An antibody Fv against a Chromobacteriaceae cell surface protein

The starting design is an antibody Fv lying across a largely helical face of a cell surface protein from Chromobacteriaceae. The structures are all models, so every effect on binding described here is a prediction and not a measurement.

The target, possibly one domain of the full protein: MKYTLIALACLVSLPAAAGNATNPDVKKFVDAADLCEHFLGEIGGPGSAKEQKQLVNKANRYCDVAKRQFKKVDAKYKTDKEVQTILDDYRDELED

The starting Fv: VH: EVTLKESGPALVKPTQTLTLTCTFSGFSLSSSEVGVGWIRQPPGKALEWLANILNDDLKLYNPSLKNRLTISKDTSKNQVVLTMTNMDPVDTATYYCARLYHMVMDVWGQGTMVTVSS VL: DIQMTQSPSSLSASVGDRVTITCLASEDIYNDLAWYQQKPGKAPKLLIYAADDLESGVPSRFSGSGSGTDYTLTISSLQPEDFATYYCQQYDPPYLTFGGGTKVEIK

Computed backbone of the complex, before any changes:
Amino acid sequence: MKYTLIALACLVSLPAAAGNATNPDVKKFVDAADLCEHFLGEIGGPGSAKEQKQLVNKANRYCDVAKRQFKKVDAKYKTDKEVQTILDDYRDELED
Amino acid sequence: EVTLKESGPALVKPTQTLTLTCTFSGFSLSSSEVGVGWIRQPPGKALEWLANILNDDLKLYNPSLKNRLTISKDTSKNQVVLTMTNMDPVDTATYYCARLYHMVMDVWGQGTMVTVSS
Amino acid sequence: DIQMTQSPSSLSASVGDRVTITCLASEDIYNDLAWYQQKPGKAPKLLIYAADDLESGVPSRFSGSGSGTDYTLTISSLQPEDFATYYCQQYDPPYLTFGGGTKVEIK
């Protein structure tokens, strides 16, 4: 298990601006992925050691959800160009 | 010292769009743990969360308000703007902005009263 | 979205009393719970975050506890300045929810 870790040095273009809510499972994925990215970005900031541990646990929780949803959405919408364009913003970090 | 101040109209007619500006000082939207949230409180009633905007431009909205809300920021002016469409008398409330620190509202503005009536 | 049930809605107490206020979340909120104090005509003030972490400058008679869905604010010995309305708030996104509030009145 474990860790995972790391600050993703994503170039920060949040795909929320591309958020097409017509597909509920795509929206669920985007919400989880955006929260994963956000809380990863908070790690290493100010706060106590206890607060940093809580952030790591929170980031791991959202990132695990995002990875599972990525697999489902990628497979279900394999031929949908709009959905694949949305997924491409996250593929480097979440496709595994 | 961290301060936030709400500004906007005190009176709005039903169906109009409310625009509120939060102007803050003593901090900047410069790191991921920092943001601004909006909260309202009808007279004599409980607090109700409206929207958050974080430094990384993540935006979160109260789902019960059904796409009536839009939040944006102007980091060069230390301002956050909330718009709320189709105002109704039930939206009469004091509106607060607050600094977010790791999603917690740790410093609040004094609030601005908005009355919605004909 | 997550519902927060705060109880009691009001209570009467004397200076020196121990006061307990509870909030129940409709699902696990992973200790993302804050407590606020609000006096009439004033903005709320943060007391506690992360369920049990005391905000700087808040007196130690305030404490928070709980996990999962059940959370509690305790005032160990009520002081005259503690008569106010208290709100809990869950902040596990994507949605944030306040409790209905608890008015603490002098007996």

Numbering runs sequentially along each chain and follows no antibody scheme. Heavy-chain CDR-H1 rests on target Glu42 and Pro46, CDR-H2 gathers around target His38, and CDR-H3 reaches target Phe39, Glu42 and Pro46. Light-chain aspartates pair with target Lys50, Lys58 and Arg61, while light-chain Pro93 sits against target Leu35, Phe39 and Tyr62. This Fv is the first parent, meaning the best design so far, on which new mutations are made.

The first design combines heavy-chain p.Ser32Glu and p.Glu33His. Both original residues lie against target Glu42, and the glutamate also touches target Pro46. Predicted affinity is about level, and the parent stays. The new histidine hydrogen-bonds to target Glu42, but the new glutamate brings a like charge close to it, and heavy-chain His102 loses its own bond there. These effects may cancel.

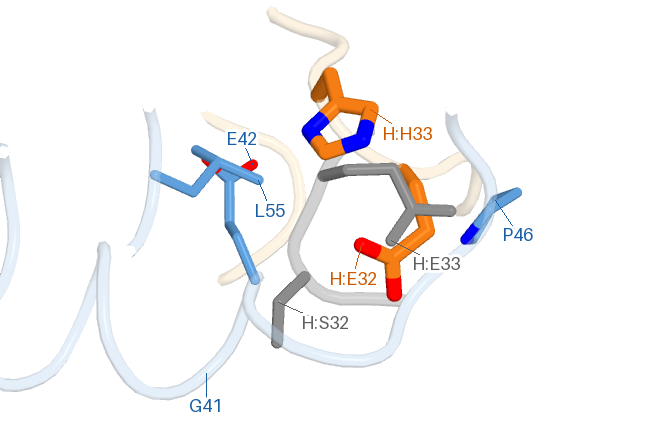
Heavy-chain p.Ser32Glu and p.Glu33His near target Glu42, Pro46 and Leu55, with old side chains gray, new ones orange and target residues blue. Throughout, dashed lines are the polar contacts of just the one model drawn; the text follows the consensus of the predictions, so the two can differ.

Next come heavy-chain p.Asp57Tyr and p.Leu58Gly with light-chain p.Ala50Leu and p.Pro93Phe. The aspartate has no steady contact, the leucine touches target His38, the alanine grazes target Gln54, and the proline covers target Leu35, Phe39 and Tyr62. The modelled interface deteriorates. The pose shifts, and although light-chain Leu50 reaches target Glu51 and Gln54, light-chain Phe93 keeps only target Tyr62. Heavy-chain positions 56 and 58 both release target His38, a plausible part of the cost.

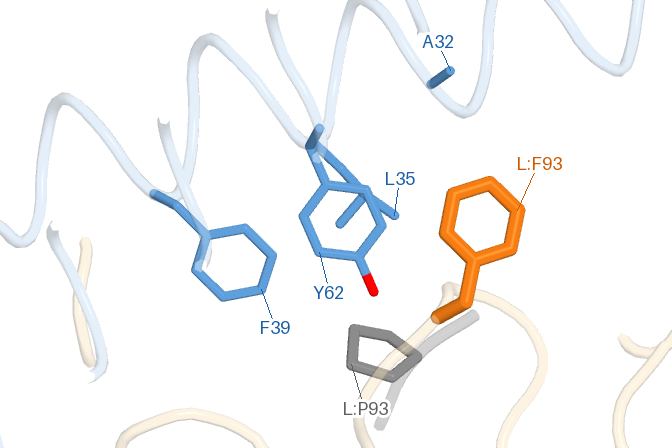
Light-chain p.Pro93Phe beside target Leu35, Phe39 and Tyr62.

Heavy-chain p.Asp57Met alone replaces that same CDR-H2 aspartate, which has no lasting partner. The design ties with the parent and is set aside. The methionine finds no partner either, and a shift in pose seems simply to trade some contacts for others.

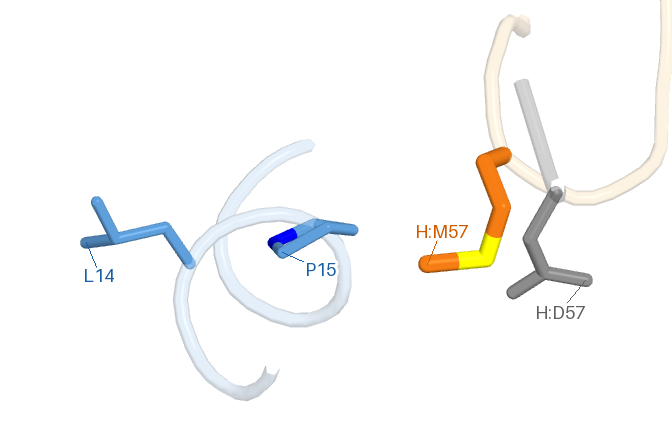
Heavy-chain p.Asp57Met, shown with target Leu14 and Pro15.

Heavy-chain p.Glu33Leu changes the CDR-H1 glutamate that lies against target Glu42 and Pro46. Predicted affinity rises, and this becomes the parent. The leucine contacts target Glu42 and Leu55, and its backbone hydrogen-bonds to that glutamate. Heavy-chain Ser32 and Asn55 now bond to it too, while heavy-chain His102 lets go. Removing an acid from beside another acid probably helps, as does giving target Leu55 a nonpolar neighbour.

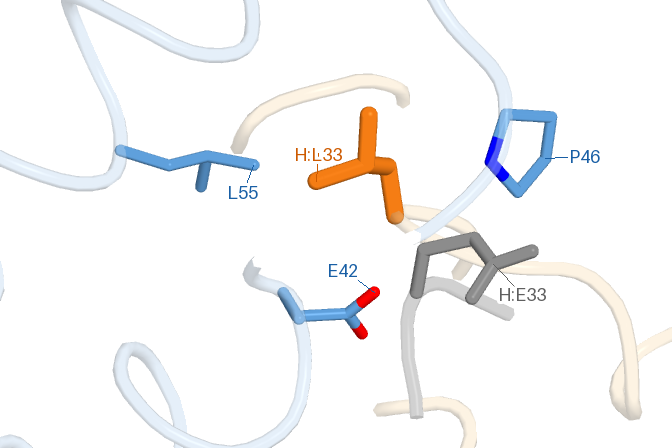
Heavy-chain p.Glu33Leu among target Glu42, Pro46 and Leu55.

The following design carries heavy-chain p.Leu33Gly, p.Asn55Ser and p.His102Phe with light-chain p.Asp32Asn. In the parent, the leucine and asparagine hold target Glu42, the histidine lies on target Glu51 and Leu55, and the aspartate pairs with target Lys58. Little changes by the score, so nothing is kept. Heavy-chain Gly33 retains only the backbone bond, heavy-chain Ser55 disengages, and the salt bridge becomes a hydrogen bond. The phenylalanine, against target Glu42 and Leu55, may offset those losses.

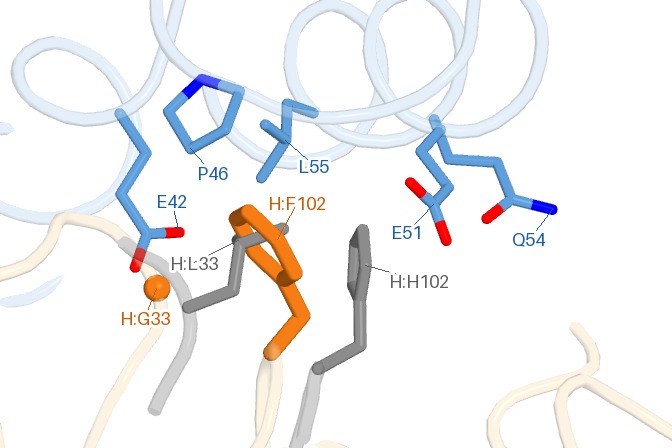
Heavy-chain p.His102Phe and p.Leu33Gly near target Glu42, Glu51 and Leu55.

Light-chain p.Tyr30Asp replaces a CDR-L1 ring that leans on target Arg61. Predicted affinity holds steady, and the tyrosine stays. The aspartate forms a salt bridge with target Lys58, apparently a fair exchange for the lost packing.

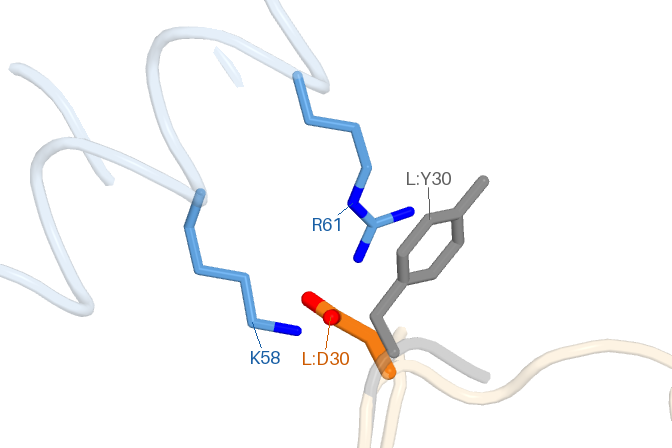
Light-chain p.Tyr30Asp with target Lys58 and Arg61.

Heavy-chain p.Leu33Asn and p.Leu58Tyr change two leucines, the first on target Glu42 and Leu55, the second on target Asp34 and His38. The modelled interface deteriorates sharply. The asparagine still touches target Glu42, but the hydrogen bonds to it from heavy-chain positions 32, 33 and 55 disappear. The tyrosine lies on target Asp34 and Leu35 and leaves target His38. Two neighbouring sites are disturbed, and either mutation could be responsible.

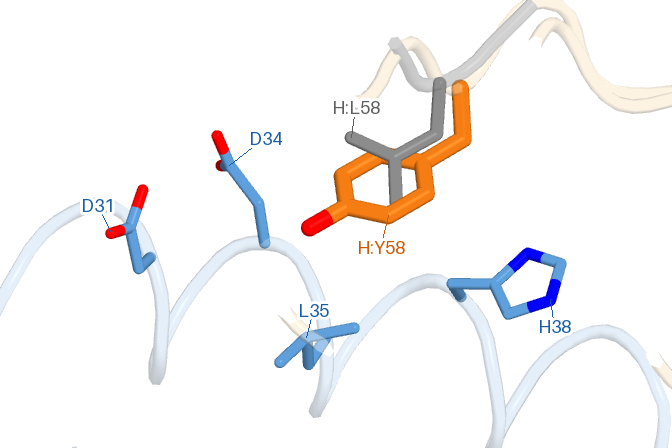
Heavy-chain p.Leu58Tyr beside target Asp34, Leu35 and His38.

Light-chain p.Tyr30Trp enlarges the ring resting on target Arg61. The result is a draw, leaving the parent in place. Tryptophan makes the same contact, which suggests that extra aromatic surface has little to do here.

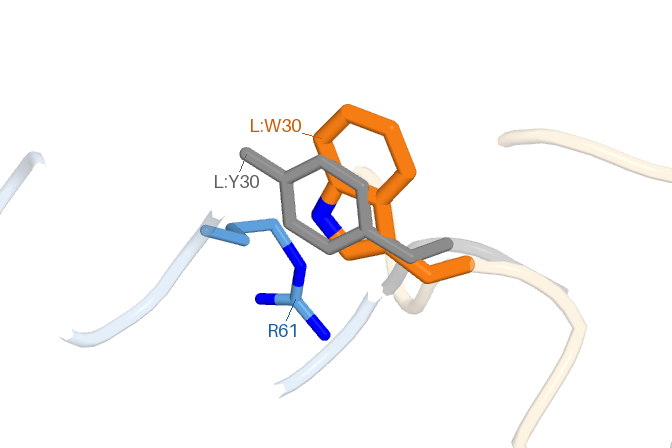
Light-chain p.Tyr30Trp next to target Arg61.

Another design joins heavy-chain p.Ser31Thr, p.Leu33Gly, p.Asn55Ser and p.His102Asn. The serine has no steady contact, the leucine and asparagine bond to target Glu42, and the histidine touches target Glu51 and Leu55. Predicted affinity falls. Heavy-chain Thr31 and Ser55 sit idle, the glycine keeps just its backbone bond, and heavy-chain Asn102 only brushes the target. The same glycine and serine were tolerated alongside heavy-chain Phe102, hinting that a ring there matters, though the two designs also differ elsewhere.

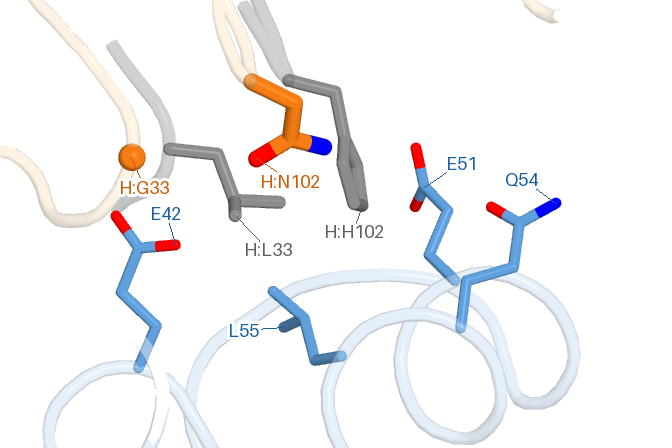
Heavy-chain p.Leu33Gly and p.His102Asn with target Glu42, Glu51 and Leu55.

Heavy-chain p.Asp56Ala and p.Met103Leu alter an aspartate hydrogen-bonded to target His38 and a methionine lying on target Phe39. This design is inferior by the score. The alanine hardly reaches target His38, the leucine meets target Tyr62 instead, and heavy-chain Leu33 and light-chain Pro93 lose backbone bonds to the target. The missing bond to the histidine is a likely contributor, but the two mutations cannot be separated here.

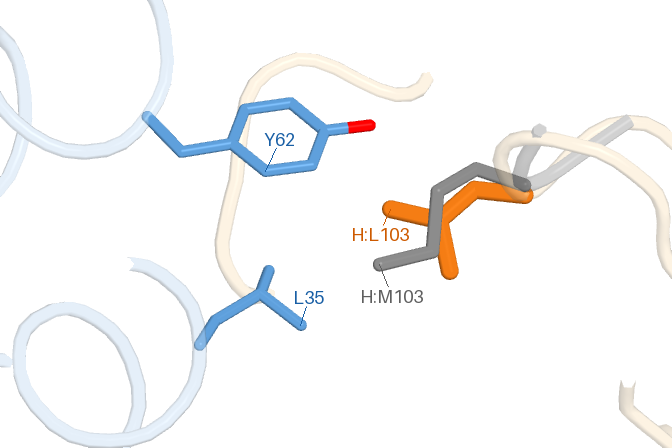
Heavy-chain p.Met103Leu near target Leu35 and Tyr62, with the old binder laid onto the new pose.

With heavy-chain p.Ser32Gly and p.Leu33Asp, both replaced residues hydrogen-bond to target Glu42, and they also touch target Pro46 and Leu55, respectively. Predicted affinity falls steeply. The glycine makes no lasting contact, the aspartate sets its charge beside target Glu42, and heavy-chain Asn55 loses its bond there. Repulsion, lost hydrogen bonds and lost nonpolar contact probably add up.

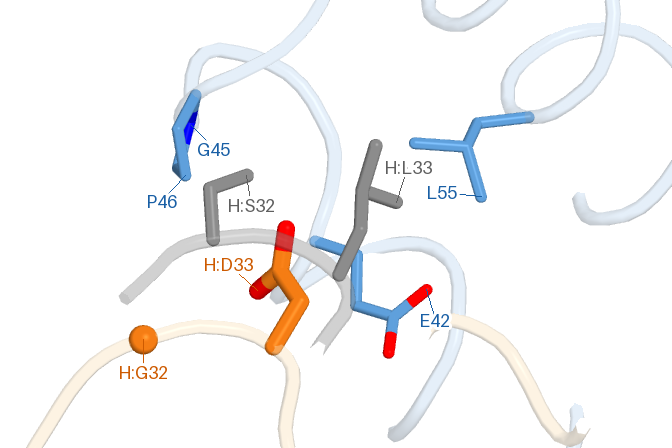
Heavy-chain p.Leu33Asp and p.Ser32Gly near target Glu42, Pro46 and Leu55.

Heavy-chain p.Leu54Phe and p.His102Phe replace a leucine on target His38 and the histidine on target Glu51 and Leu55. The modelled interface improves, and both mutations pass into the new parent. Heavy-chain Phe54 spans target Leu35 and His38, while heavy-chain Phe102 settles among target Phe39, Leu55 and Lys58. A nonpolar ring should suit that aromatic and aliphatic surface, although this pair alone cannot show which mutation matters.

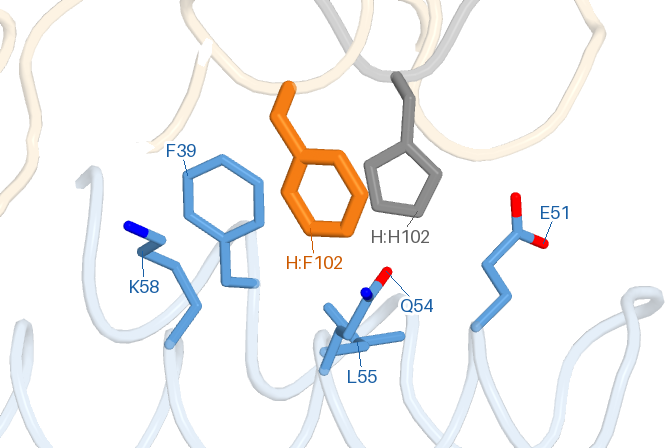
Heavy-chain p.His102Phe among target Phe39, Leu55 and Lys58.

Heavy-chain p.Leu60Asp then comes with light-chain p.Tyr91Arg, p.Asp92Glu and p.Tyr95His. The leucine touches target Asp31 and Leu35. In CDR-L3, the backbone of light-chain Tyr91 bonds to target Tyr62, the aspartate pairs with target Arg61, and light-chain Tyr95 engages target Lys28 and Asp31. The design is far inferior by the score. It cannot be placed reliably on the target, so there are no new contacts to explain the loss.

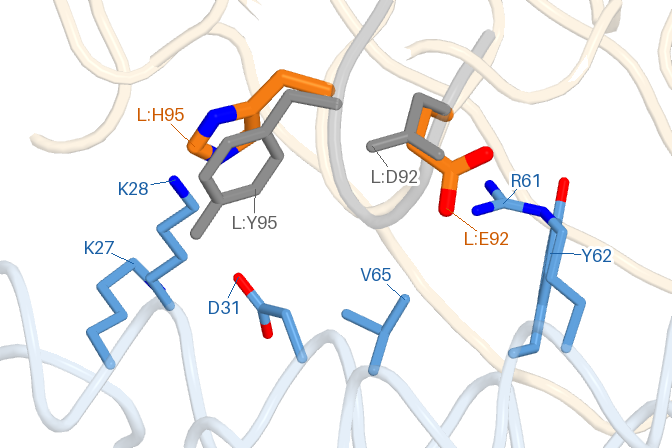
Light-chain p.Asp92Glu and p.Tyr95His laid onto the parent's pose, near target Lys28, Asp31, Arg61 and Tyr62.

Heavy-chain p.Phe54Leu reverts the ring on target Leu35 and His38, and light-chain p.Asp53Ser changes a residue that by now has no steady contact. Predicted affinity scarcely moves, and the parent is retained. The leucine touches only target His38, the serine grazes target Lys50, and light-chain Asp92 gains a salt bridge to target Lys58. Unless the serine compensates, heavy-chain Phe102 is the likelier source of the earlier gain.

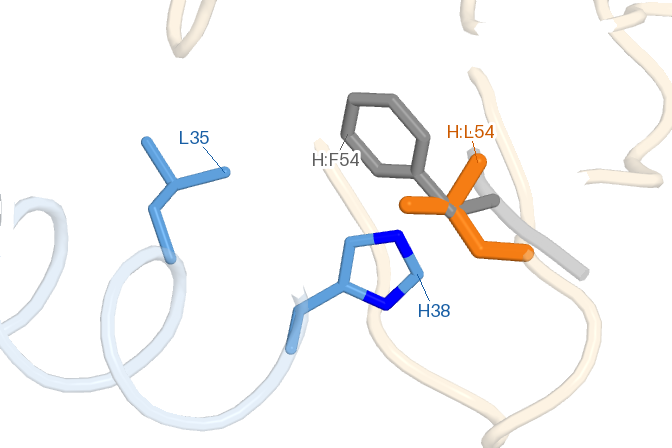
Heavy-chain p.Phe54Leu beside target Leu35 and His38.

The next design combines heavy-chain p.Asn55Arg and p.Phe102Asn with light-chain p.Tyr30Asn and p.Pro93Gly. The asparagine bonds to target Glu42, and the phenylalanine covers target Phe39, Leu55 and Lys58. The tyrosine leans on target Arg61, and the proline on target Tyr62 and Val65. Here the modelled interface deteriorates. The arginine pairs with target Glu42 and light-chain Asn30 keeps its contact, but heavy-chain Asn102 and light-chain Gly93 merely skim the surface. Lost packing probably outweighs the new salt bridge.

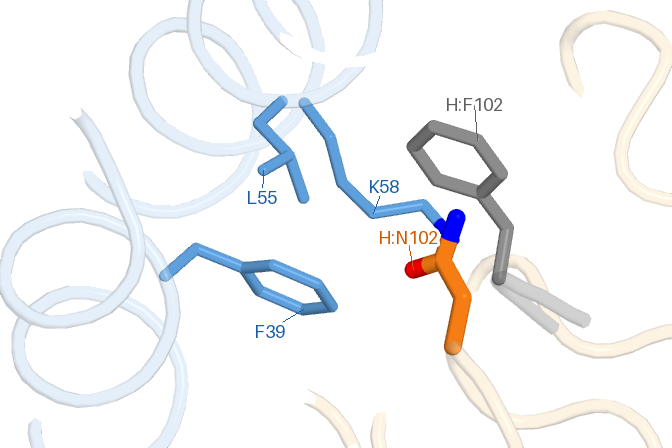
Heavy-chain p.Phe102Asn with target Phe39, Leu55 and Lys58.

Heavy-chain p.Ser30Asp, p.Ser32Asp, p.Phe54Leu and p.Met105Phe arrive together. Heavy-chain Ser30 and Met105 have no steady contacts, heavy-chain Ser32 bonds to target Glu42 and touches target Pro46, and the phenylalanine lies on target Leu35 and His38. The design is superior by the score and becomes the parent. Of the new residues, only the leucine steadily touches the target, at His38. Heavy-chain Leu33 loses its backbone bond, and heavy-chain Asp56 now sits near the like charge of target Glu42. The contacts do not explain this gain, and no single mutation can claim it.

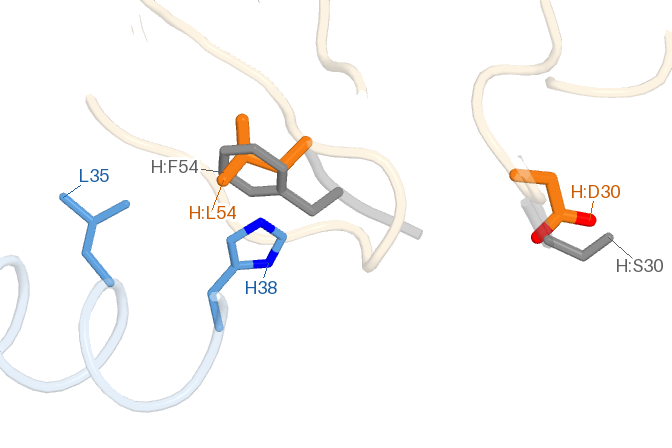
Heavy-chain p.Phe54Leu and p.Ser30Asp, shown with target Leu35 and His38.

Heavy-chain p.Asn55Arg, now alone, replaces the asparagine bonded to target Glu42. Predicted affinity is essentially unchanged, so the asparagine stays. The arginine makes a salt bridge to that glutamate and touches target Pro46, but heavy-chain Phe102 loses target Glu51 and Lys58, which may cancel the benefit.

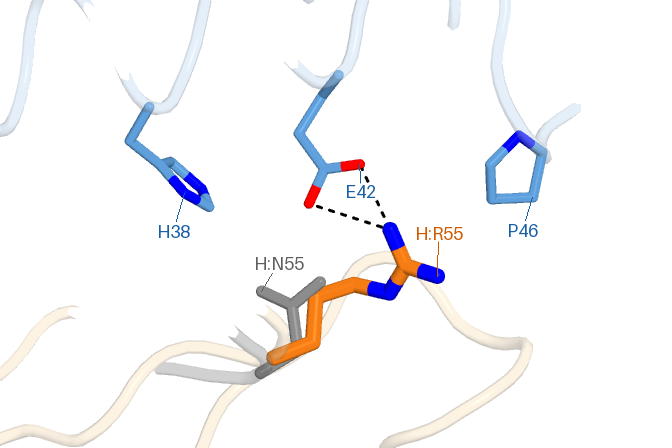
Heavy-chain p.Asn55Arg near target His38, Glu42 and Pro46.

Heavy-chain p.Asp56Gln neutralises the aspartate that bonds to target His38 and lies close to target Glu42. Predicted affinity falls. The glutamine leaves the histidine and only grazes the glutamate, although heavy-chain Asn55 picks up a bond to target His38. As the earlier alanine also suggests, the aspartate's hold on the histidine seems valuable, here enough to outweigh nearby repulsion.

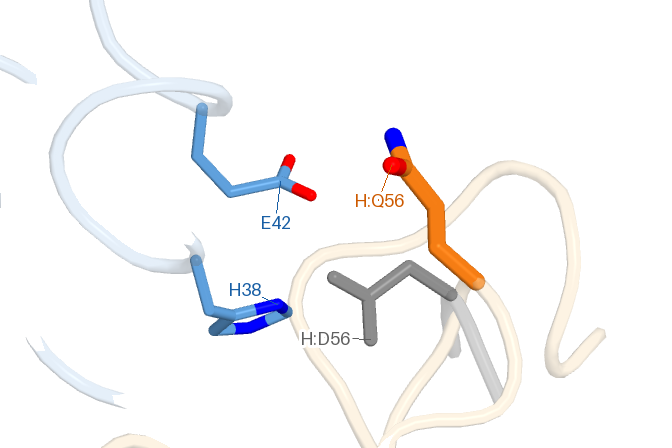
Heavy-chain p.Asp56Gln with target His38 and Glu42.

The best design overall is therefore the parent that acquires the two CDR-H1 aspartates. It differs from the start by heavy-chain p.Ser30Asp, p.Ser32Asp, p.Glu33Leu, p.His102Phe and p.Met105Phe, with the light chain unchanged. It is far superior to the start by the score, and its interface is modelled with confidence.

The final Fv: VH: EVTLKESGPALVKPTQTLTLTCTFSGFSLDSDLVGVGWIRQPPGKALEWLANILNDDLKLYNPSLKNRLTISKDTSKNQVVLTMTNMDPVDTATYYCARLYFMVFDVWGQGTMVTVSS VL: DIQMTQSPSSLSASVGDRVTITCLASEDIYNDLAWYQQKPGKAPKLLIYAADDLESGVPSRFSGSGSGTDYTLTISSLQPEDFATYYCQQYDPPYLTFGGGTKVEIK

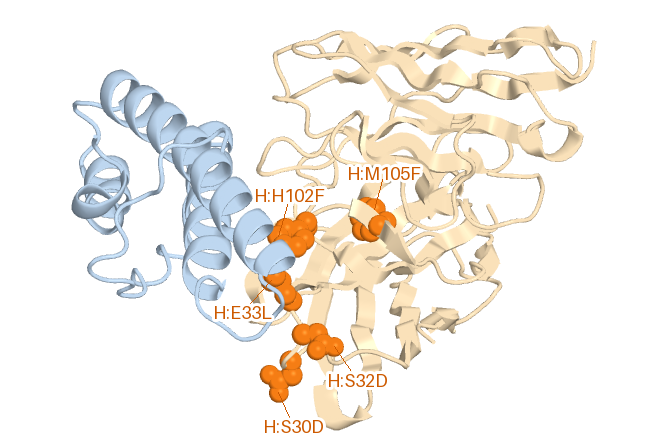
The whole final complex, with the target pale blue, the binder pale orange and side chains that differ from the start as orange spheres.

Against this target, the predictions favor nonpolar side chains around target Leu55: leucine at heavy-chain 33, beside target Glu42, and phenylalanine at heavy-chain 102, reaching target Phe39 and Lys58. They also favor aspartate at heavy-chain 56 to hydrogen-bond with target His38. The leucine and aspartate are supported by single mutations, the phenylalanine only by combinations.

The rest of the modelled interface rests on heavy-chain Leu54, Leu58, Leu60 and Met103 along the helix bearing target Leu35, His38 and Phe39. Light-chain Asp32 and Asp92 answer the positive charge of target Lys58 and Arg61, light-chain Pro93 covers target Tyr62, and light-chain Tyr95 bonds to target Asp31. Light-chain 30 and heavy-chain 55 and 57 tolerate the single substitutions tried, without gain.

The predictions argue against an acid at heavy-chain 33, a small polar residue at heavy-chain 33 or 102, and loss of the aspartate's bond to target His38. Designs that replace heavy-chain Leu58 or rework CDR-L3 also fare poorly, though always with other mutations present. A new salt bridge brings no predicted gain here when packing is given up to make it.